# Antibody replacements at a ferredoxin interface

The target was the 3-phenylpropionate/cinnamic acid dioxygenase ferredoxin subunit from Shigella flexneri.

Target sequence: MNRIYACPVADVPEGEALRIDTSPVIALFNVGGEFYAINDRCSHGNASMSEGYLEDDATVECPLHAASFCLKTGKALCLPATDPLTTYPVHVEGGDIFIDLPEAQP

Starting antibody Fv, numbered sequentially along each chain: VH: EVQLVQSGAEVKKPGESLKISCKGSGYTSTNNYIGWVRQMPGKGLEWMGMINPNQGTIRYSPSFQGQVTISADKSITTAYLQWSSLKASDTAMYYCARQNKRRSELDYGPWGQGTLVTVSS VL: DIVMTQTPLSSPVTLGQPASISCRSSQSLVTYRGNRYLSWLQQRPGQPPRLLIYKGSKRASGVPDRFSGSGAGTDFTLKISRVEAEDVGVYYCMQLSGFQLTFGGGTKVEIK

Predicted starting complex, target first:
Amino acid sequence: MNRIYACPVADVPEGEALRIDTSPVIALFNVGGEFYAINDRCSHGNASMSEGYLEDDATVECPLHAASFCLKTGKALCLPATDPLTTYPVHVEGGDIFIDLPEAQP
Amino acid sequence: EVQLVQSGAEVKKPGESLKISCKGSGYTSTNNYIGWVRQMPGKGLEWMGMINPNQGTIRYSPSFQGQVTISADKSITTAYLQWSSLKASDTAMYYCARQNKRRSELDYGPWGQGTLVTVSS
Amino acid sequence: DIVMTQTPLSSPVTLGQPASISCRSSQSLVTYRGNRYLSWLQQRPGQPPRLLIYKGSKRASGVPDRFSGSGAGTDFTLKISRVEAEDVGVYYCMQLSGFQLTFGGGTKVEIK
Repeated sequence: MNRIYACPVADVPEGEALRIDTSPVIALFNVGGEFYAINDRCSHGNASMSEGYLEDDATVECPLHAASFCLKTGKALCLPATDPLTTYPVHVEGGDIFIDLPEAQP
Repeated sequence: EVQLVQSGAEVKKPGESLKISCKGSGYTSTNNYIGWVRQMPGKGLEWMGMINPNQGTIRYSPSFQGQVTISADKSITTAYLQWSSLKASDTAMYYCARQNKRRSELDYGPWGQGTLVTVSS
Repeated sequence: DIVMTQTPLSSPVTLGQPASISCRSSQSLVTYRGNRYLSWLQQRPGQPPRLLIYKGSKRASGVPDRFSGSGAGTDFTLKISRVEAEDVGVYYCMQLSGFQLTFGGGTKVEIK
């Protein structure tokens, strides 16, 4: 796991999401002051999860097919989605957000 | 408080280009959408599309895909709607509206005051 | 595309009497959490639309309690318990599910 810089905390206000163009592409969410990172690519279809609709209980709805996922675990919560999304550890230090990503392979 | 202020009314001839604007204030958001809505004289509301000014993500209604261009300038929190060649059938009131992705808040609002576009010979 | 069908197209109402407006979607608006984001807009003559009801039943700030929304799935209703002169205008249902936003055709409320 490599810890990478994502963005300043100020860039992701409460209730907002931000796409981080890493490999893999990350959707970063702020729910109630807690930050969550998931794979931006919806497991059900080719949609950006950072464009999804956010609920107060840290669930996100894919904007294309209304599939819902838990931001804490990545679990698919309803059909049509069945496969989970990958989640990534998030760290906040000094007003900045960092994410642990898998190491790239040559 | 959140406000959307649109550019002023336009009187144009067919074939001319036009770019109208919608400036947001009272919020800072990296993932907030501005939608565009057409209302032809005496008709209902038609969603044209939306843009996230901070990420550049644009979505068009199928009816308007290829008919208009939606764009934004993140640095001044402004969204734009533009035509390369206006038609008389483009005569309408055009509204912008804020779309918040957070479901606990208002889904669609506030609305801009509207920009009346008149296209006639 | 989700089609939103409103009825009636026109609702002439005596002052002080109730009005009821229906909105039906071509697909269920239900998500994981149940009743979904169906909104009602009011457009008074010569004014931009304004949000009245969101999440199917919640009143926006400054909206009087004579306005109420109900329904789930594909069938939603806006009720005005006692119509006042200021309630004249066109009412639209609207859904935001997926990438697209769609409006109903509108219902004109007028005093008879």

All structures and outcomes here were computed with a structural model, making them plausible but unmeasured predictions.

## Light-chain CDR-L1 and other loop positions

In trial 1, light-chain Arg33 to Asn made no appreciable difference to the calculation. Arginine had formed a salt bridge with target Asp57, whereas asparagine only grazed target Glu55 and Asp57, suggesting that the bridge was dispensable. The starting antibody remained the working design.

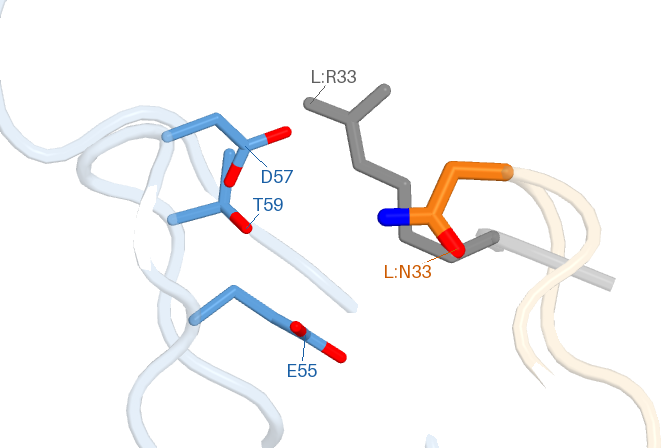
Light-chain Arg33 (gray) to Asn (orange), with target Glu55, Asp57 and Thr59 in blue. Here and below, any dashes link polar atoms that lie close in one sampled model; some don't hold up in repeat predictions, and the text doesn't count them.

Trial 2 combined heavy-chain Ser29 to Asn with light-chain Tyr32 to Ile and Gly98 to Trp, and came out level. The antibody shifted, and heavy-chain residue 29 hydrogen-bonded to target Asp11 instead of Glu16. Isoleucine kept tyrosine's contact with target Cys78, while tryptophan added packing against target Ala47, Pro63 and Leu64. The set was not kept.

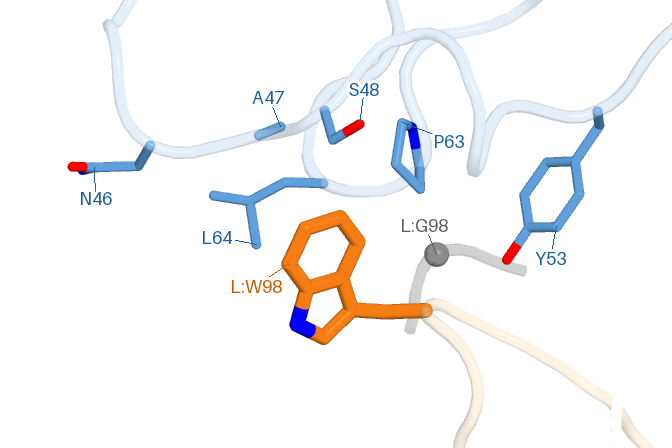
Light-chain Gly98 to Trp, with target Ala47, Tyr53, Pro63 and Leu64.

Heavy-chain Asp107 to Ala and light-chain Thr31 to Asn, paired in trial 3, were expected to help slightly. Heavy-chain residue 107 had no stable target contact in either form, and light-chain residue 31 merely traded a faint contact with target Glu61 for one with Glu55. Any benefit may have been indirect, since heavy-chain Gln55 and Lys101 gained polar contacts with target Glu51. Both replacements entered the working design.

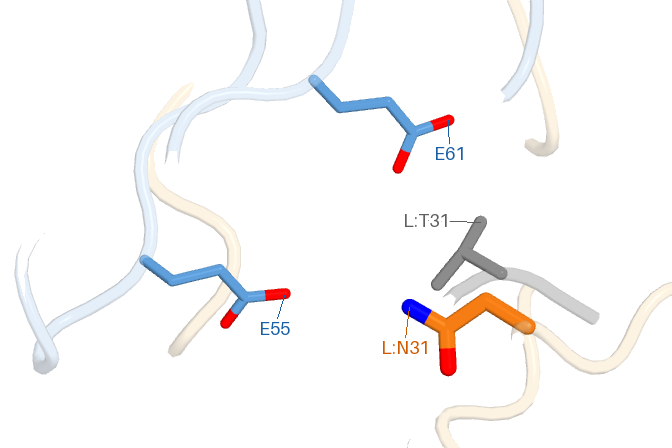
Light-chain Thr31 to Asn, with target Glu55 and Glu61.

The calculation strongly disfavored trial 4, heavy-chain Ser104 to Tyr with light-chain Tyr32 to Thr. The serine had hydrogen-bonded to target Asp56, and the original tyrosine had covered target Ser68, Leu77 and Cys78. Crowding at one site or lost packing at the other was possible, but the model could not place this variant reliably. It was dropped.

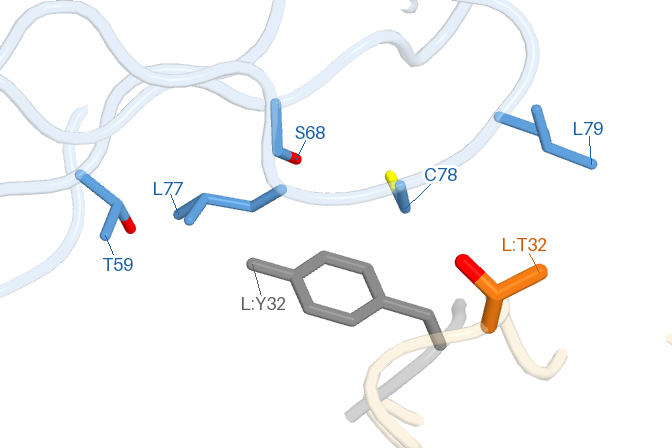
Light-chain Tyr32 to Thr, with target Ser68, Leu77 and Cys78.

Trial 5 joined heavy-chain Tyr33 to Glu with light-chain Tyr32 to Thr and Arg33 to His, and was expected to hurt badly. No dependable structure emerged, and the set was discarded. Glutamate may have repelled target Glu51, which the heavy-chain tyrosine had hydrogen-bonded, while mostly neutral histidine was a poor salt-bridge partner for target Asp57. Both large setbacks included light-chain Thr32, but it was never tested alone.

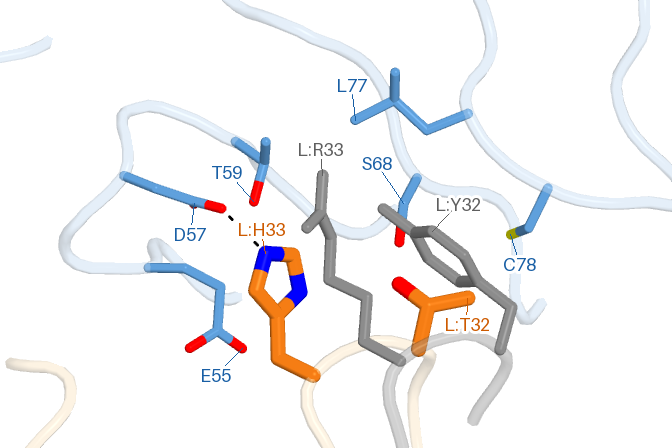
Light-chain Arg33 to His and Tyr32 to Thr, with target Asp57, Leu77 and Cys78.

## The heavy-chain loops

In trial 6, heavy-chain Ser29 to Phe and Gln55 to Ser left the prediction about the same. Phenylalanine lost the hydrogen bond to target Glu16, and the new serine reached target Glu51 but not the Arg19 backbone. The antibody shifted and heavy-chain Asn54 picked up target Glu16, perhaps compensating. Neither replacement was retained.

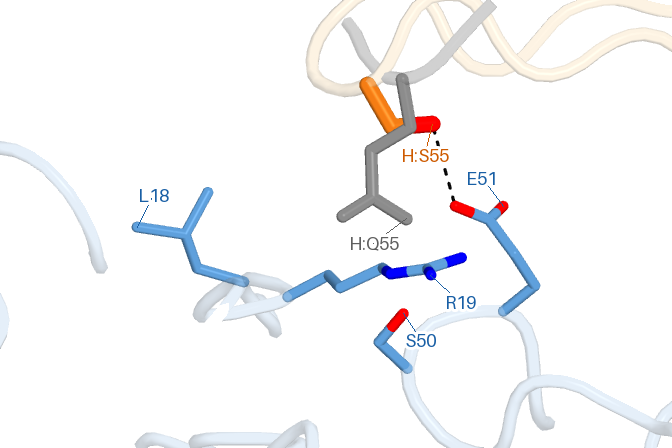
Heavy-chain Gln55 to Ser, with target Arg19, Ser50 and Glu51.

Trial 7, heavy-chain Thr30 to Asn, Asn31 to Lys and Arg103 to Leu, was neither favored nor disfavored. The new CDR-H1 side chains hydrogen-bonded to the target backbone at Asp11, Ala17, Ser50 and Gly52. In CDR-H3, leucine gave up the salt bridge to target Glu61 but preserved the backbone pairing with Leu54. Several hydrogen bonds to target Glu51 disappeared, and the working design stood.

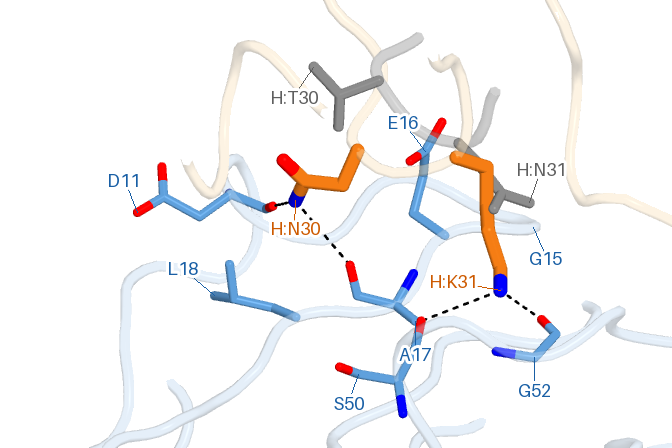
Heavy-chain Asn31 to Lys and Thr30 to Asn, with target Asp11, Glu16 and Ser50.

Heavy-chain Arg102 to His and Arg103 to Ile had little predicted effect in trial 8. Salt bridges to target Glu14, Asp56 and Glu61 vanished, though histidine hydrogen-bonded to Asp56 and isoleucine held the backbone bond to target Leu54. The loop apparently did not need both charges, even on this acidic surface. The pair was set aside.

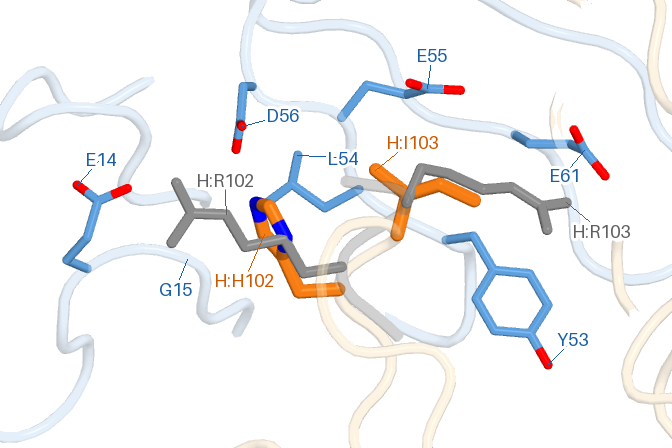
Heavy-chain Arg102 to His and Arg103 to Ile, with target Glu14, Leu54, Asp56 and Glu61.

Trial 9 tested heavy-chain Ser29 to Lys, Asn31 to Arg and Gln99 to Trp, and roughly tied with the working design. Arginine lay against target Pro13 and Glu16, and tryptophan firmed up a faint contact with target Tyr53. Lost hydrogen bonds, from residue 29 to target Glu16 and from other heavy-chain residues to Glu51, may have offset this packing. Nothing was carried forward.

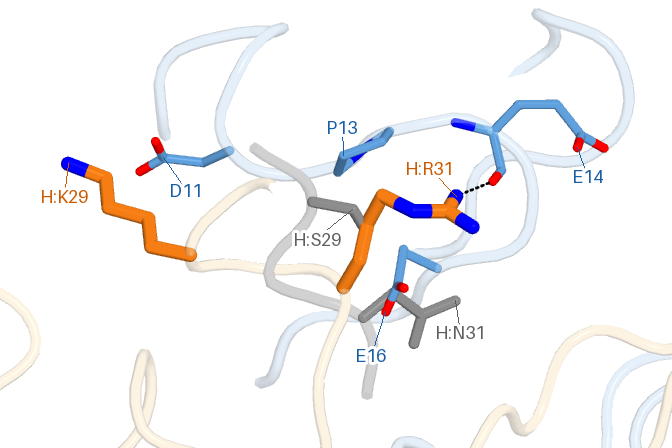
Heavy-chain Asn31 to Arg and Ser29 to Lys near target Asp11, Pro13 and Glu16, with the old binder overlaid on the new pose.

## The light-chain loops and CDR-H2

The calculation was indifferent to trial 10, heavy-chain Arg59 to Leu with light-chain Tyr32 to Arg. Heavy-chain residue 59 only brushed target Leu64 either way. The light-chain arginine kept target Cys78 but lost Ser68 and Leu77, so an aromatic ring seemed optional there. The pair was not adopted.

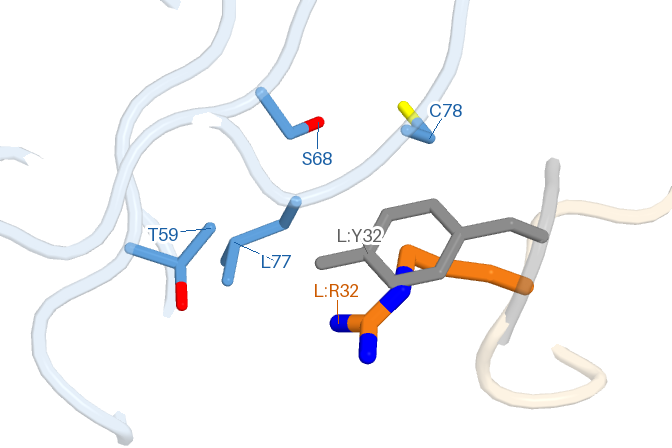
Light-chain Tyr32 to Arg, with target Ser68, Leu77 and Cys78.

Trial 11, light-chain Arg33 to Lys, Phe99 to Glu and Leu101 to His, was favored by the calculation. Lysine preserved the salt bridge to target Asp57 and added a hydrogen bond to Thr59. Glutamate rested on target Leu64, whereas phenylalanine had met Glu51 and Pro63, and histidine came just within reach of target Tyr53. All three joined the working design, with their individual contributions unresolved.

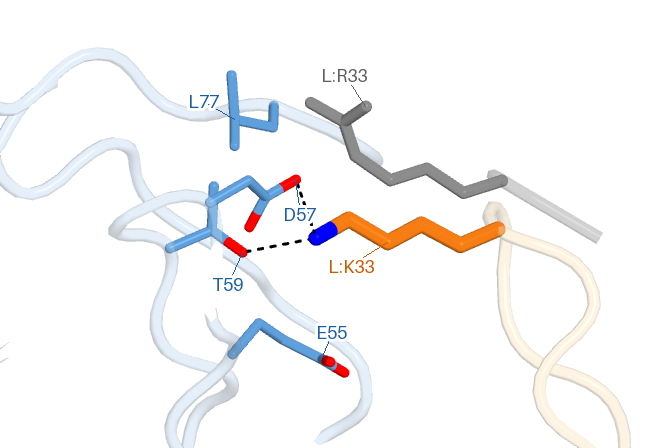
Light-chain Arg33 to Lys, with target Asp57 and Thr59.

Heavy-chain Gln55 to Ser and light-chain Glu99 to Phe were together expected to hurt in trial 12. Glutamine had hydrogen-bonded to target Ser50, Glu51 and the Arg19 backbone, of which serine kept only Glu51. The restored phenylalanine leaned on target Tyr53 and Pro63 instead of Leu64. The pair was rejected.

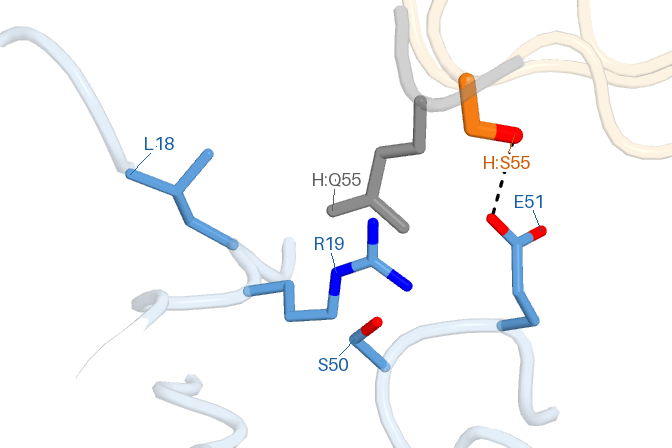
Heavy-chain Gln55 to Ser, with target Leu18, Arg19, Ser50 and Glu51.

Trial 13 isolated heavy-chain Gln55 to Ser, which the calculation disfavored. The bonds to target Arg19 and Ser50 were again lost, as was one from heavy-chain Thr30 to target Glu16. Serine was probably too short to span the site, a cost that the different background and shifted pose of trial 6 may have masked. Glutamine stayed.

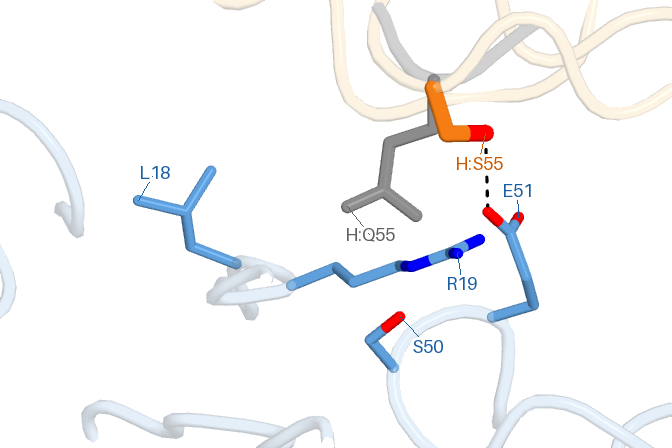
Heavy-chain Gln55 to Ser, beside target Arg19, Ser50 and Glu51.

## CDR-L3, CDR-H1 and CDR-H3

In trial 14, light-chain Ser97 to Leu was slightly favored. Serine had made no lasting target contact, while leucine just reached target Ala66. This small nonpolar contact may explain the modest gain, and leucine entered the working design.

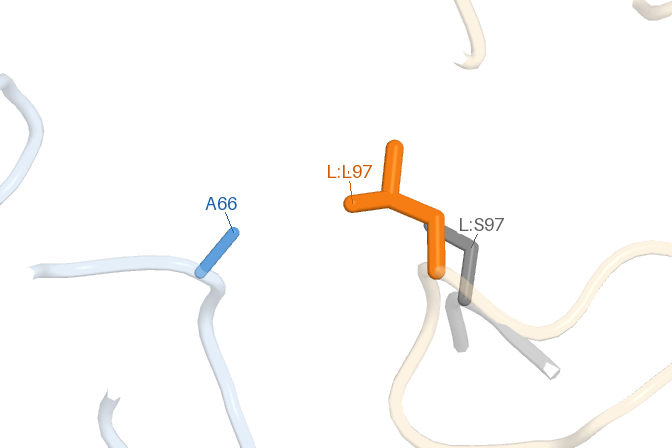
Light-chain Ser97 to Leu, with target Ala66.

Heavy-chain Ser29 to Lys was predicted to be neutral in trial 15. A salt bridge to target Asp11 replaced the hydrogen bond to Glu16, but CDR-H3 lost its salt bridge to target Glu14 and one backbone bond to Leu54. These changes may have cancelled out, and serine remained.

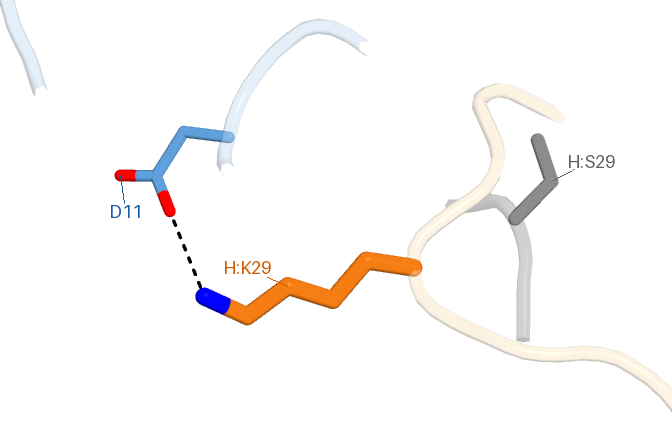
Heavy-chain Ser29 to Lys near target Asp11, with the old binder overlaid on the new pose.

Trial 16 paired heavy-chain Leu106 to Asp with light-chain Gly98 to Ile and was expected to help. Glycine had scarcely met target Leu64, whereas isoleucine packed against both Leu64 and His65. Heavy-chain residue 106 had no persistent target contact before or after, and CDR-H1 gained hydrogen bonds to target Glu16. Added hydrophobic packing was a plausible cause, but an indirect effect of the aspartate could not be excluded. Both were kept.

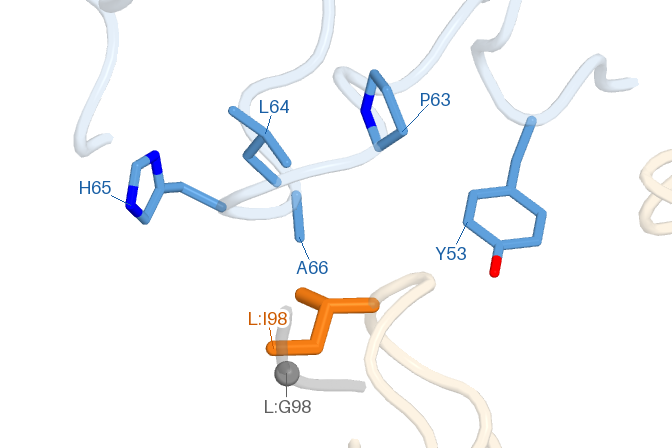
Light-chain Gly98 to Ile, with target Pro63, Leu64 and His65.

In trial 17, heavy-chain Arg103 to Val was expected neither to help nor to hurt. Valine lost the salt bridge to target Glu61 but retained the packing along target Tyr53, Leu54 and Glu55 and the backbone bond to Leu54. As with leucine and isoleucine, the charge appeared unnecessary. The working design kept arginine.

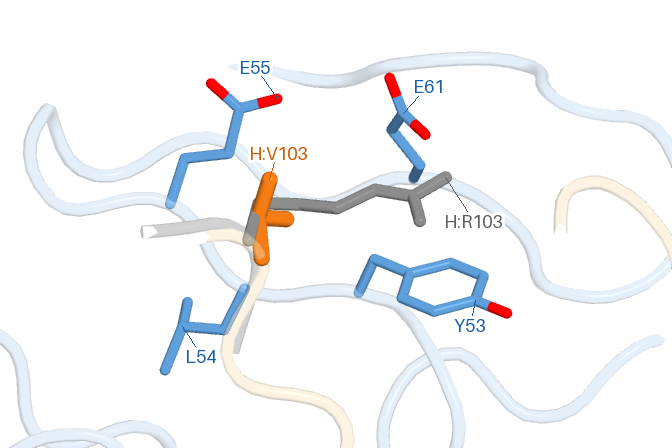
Heavy-chain Arg103 to Val, with target Tyr53, Leu54, Glu55 and Glu61.

## The interface as a whole

The best design was that of trial 16, which also carried the replacements from trials 3, 11 and 14. The calculation favored it by a wide margin over the start, with moderate confidence in its interface.

Final sequence: VH: EVQLVQSGAEVKKPGESLKISCKGSGYTSTNNYIGWVRQMPGKGLEWMGMINPNQGTIRYSPSFQGQVTISADKSITTAYLQWSSLKASDTAMYYCARQNKRRSEDAYGPWGQGTLVTVSS VL: DIVMTQTPLSSPVTLGQPASISCRSSQSLVNYKGNRYLSWLQQRPGQPPRLLIYKGSKRASGVPDRFSGSGAGTDFTLKISRVEAEDVGVYYCMQLLIEQHTFGGGTKVEIK

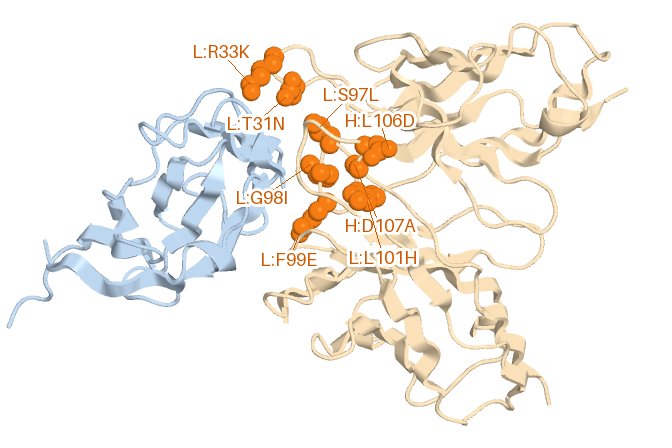
The final complex, with the target pale blue, the binder pale orange and side chains that differ from the start as orange spheres.

The predictions favored a binder that met this acidic target with hydrogen bonds. Heavy-chain Ser29, Thr30 and Asn31 engaged target Glu16, while heavy-chain Tyr33, Asn52, Gln55 and Thr57 surrounded target Glu51. The clearest preference was for glutamine's long polar side chain at heavy-chain position 55. Heavy-chain Lys101 and Arg103 paired with target Leu54 through their backbones, and position 103 accepted aliphatic side chains too.

On the light chain, the favored design placed aliphatic Leu97 and Ile98 against target Leu64, His65 and Ala66, Lys33 beside target Asp57, and Tyr32 over target Leu77 and Cys78. Light-chain Asn31, Glu99 and His101 added hydrogen bonds, though of all the retained replacements only Leu97 was tested alone.

The calculation argued against shortening heavy-chain Gln55 to Ser, and strongly against the combinations that included light-chain Thr32 with heavy-chain Tyr104 or Glu33. Variants with larger or positively charged CDR-H1 side chains brought no predicted advantage.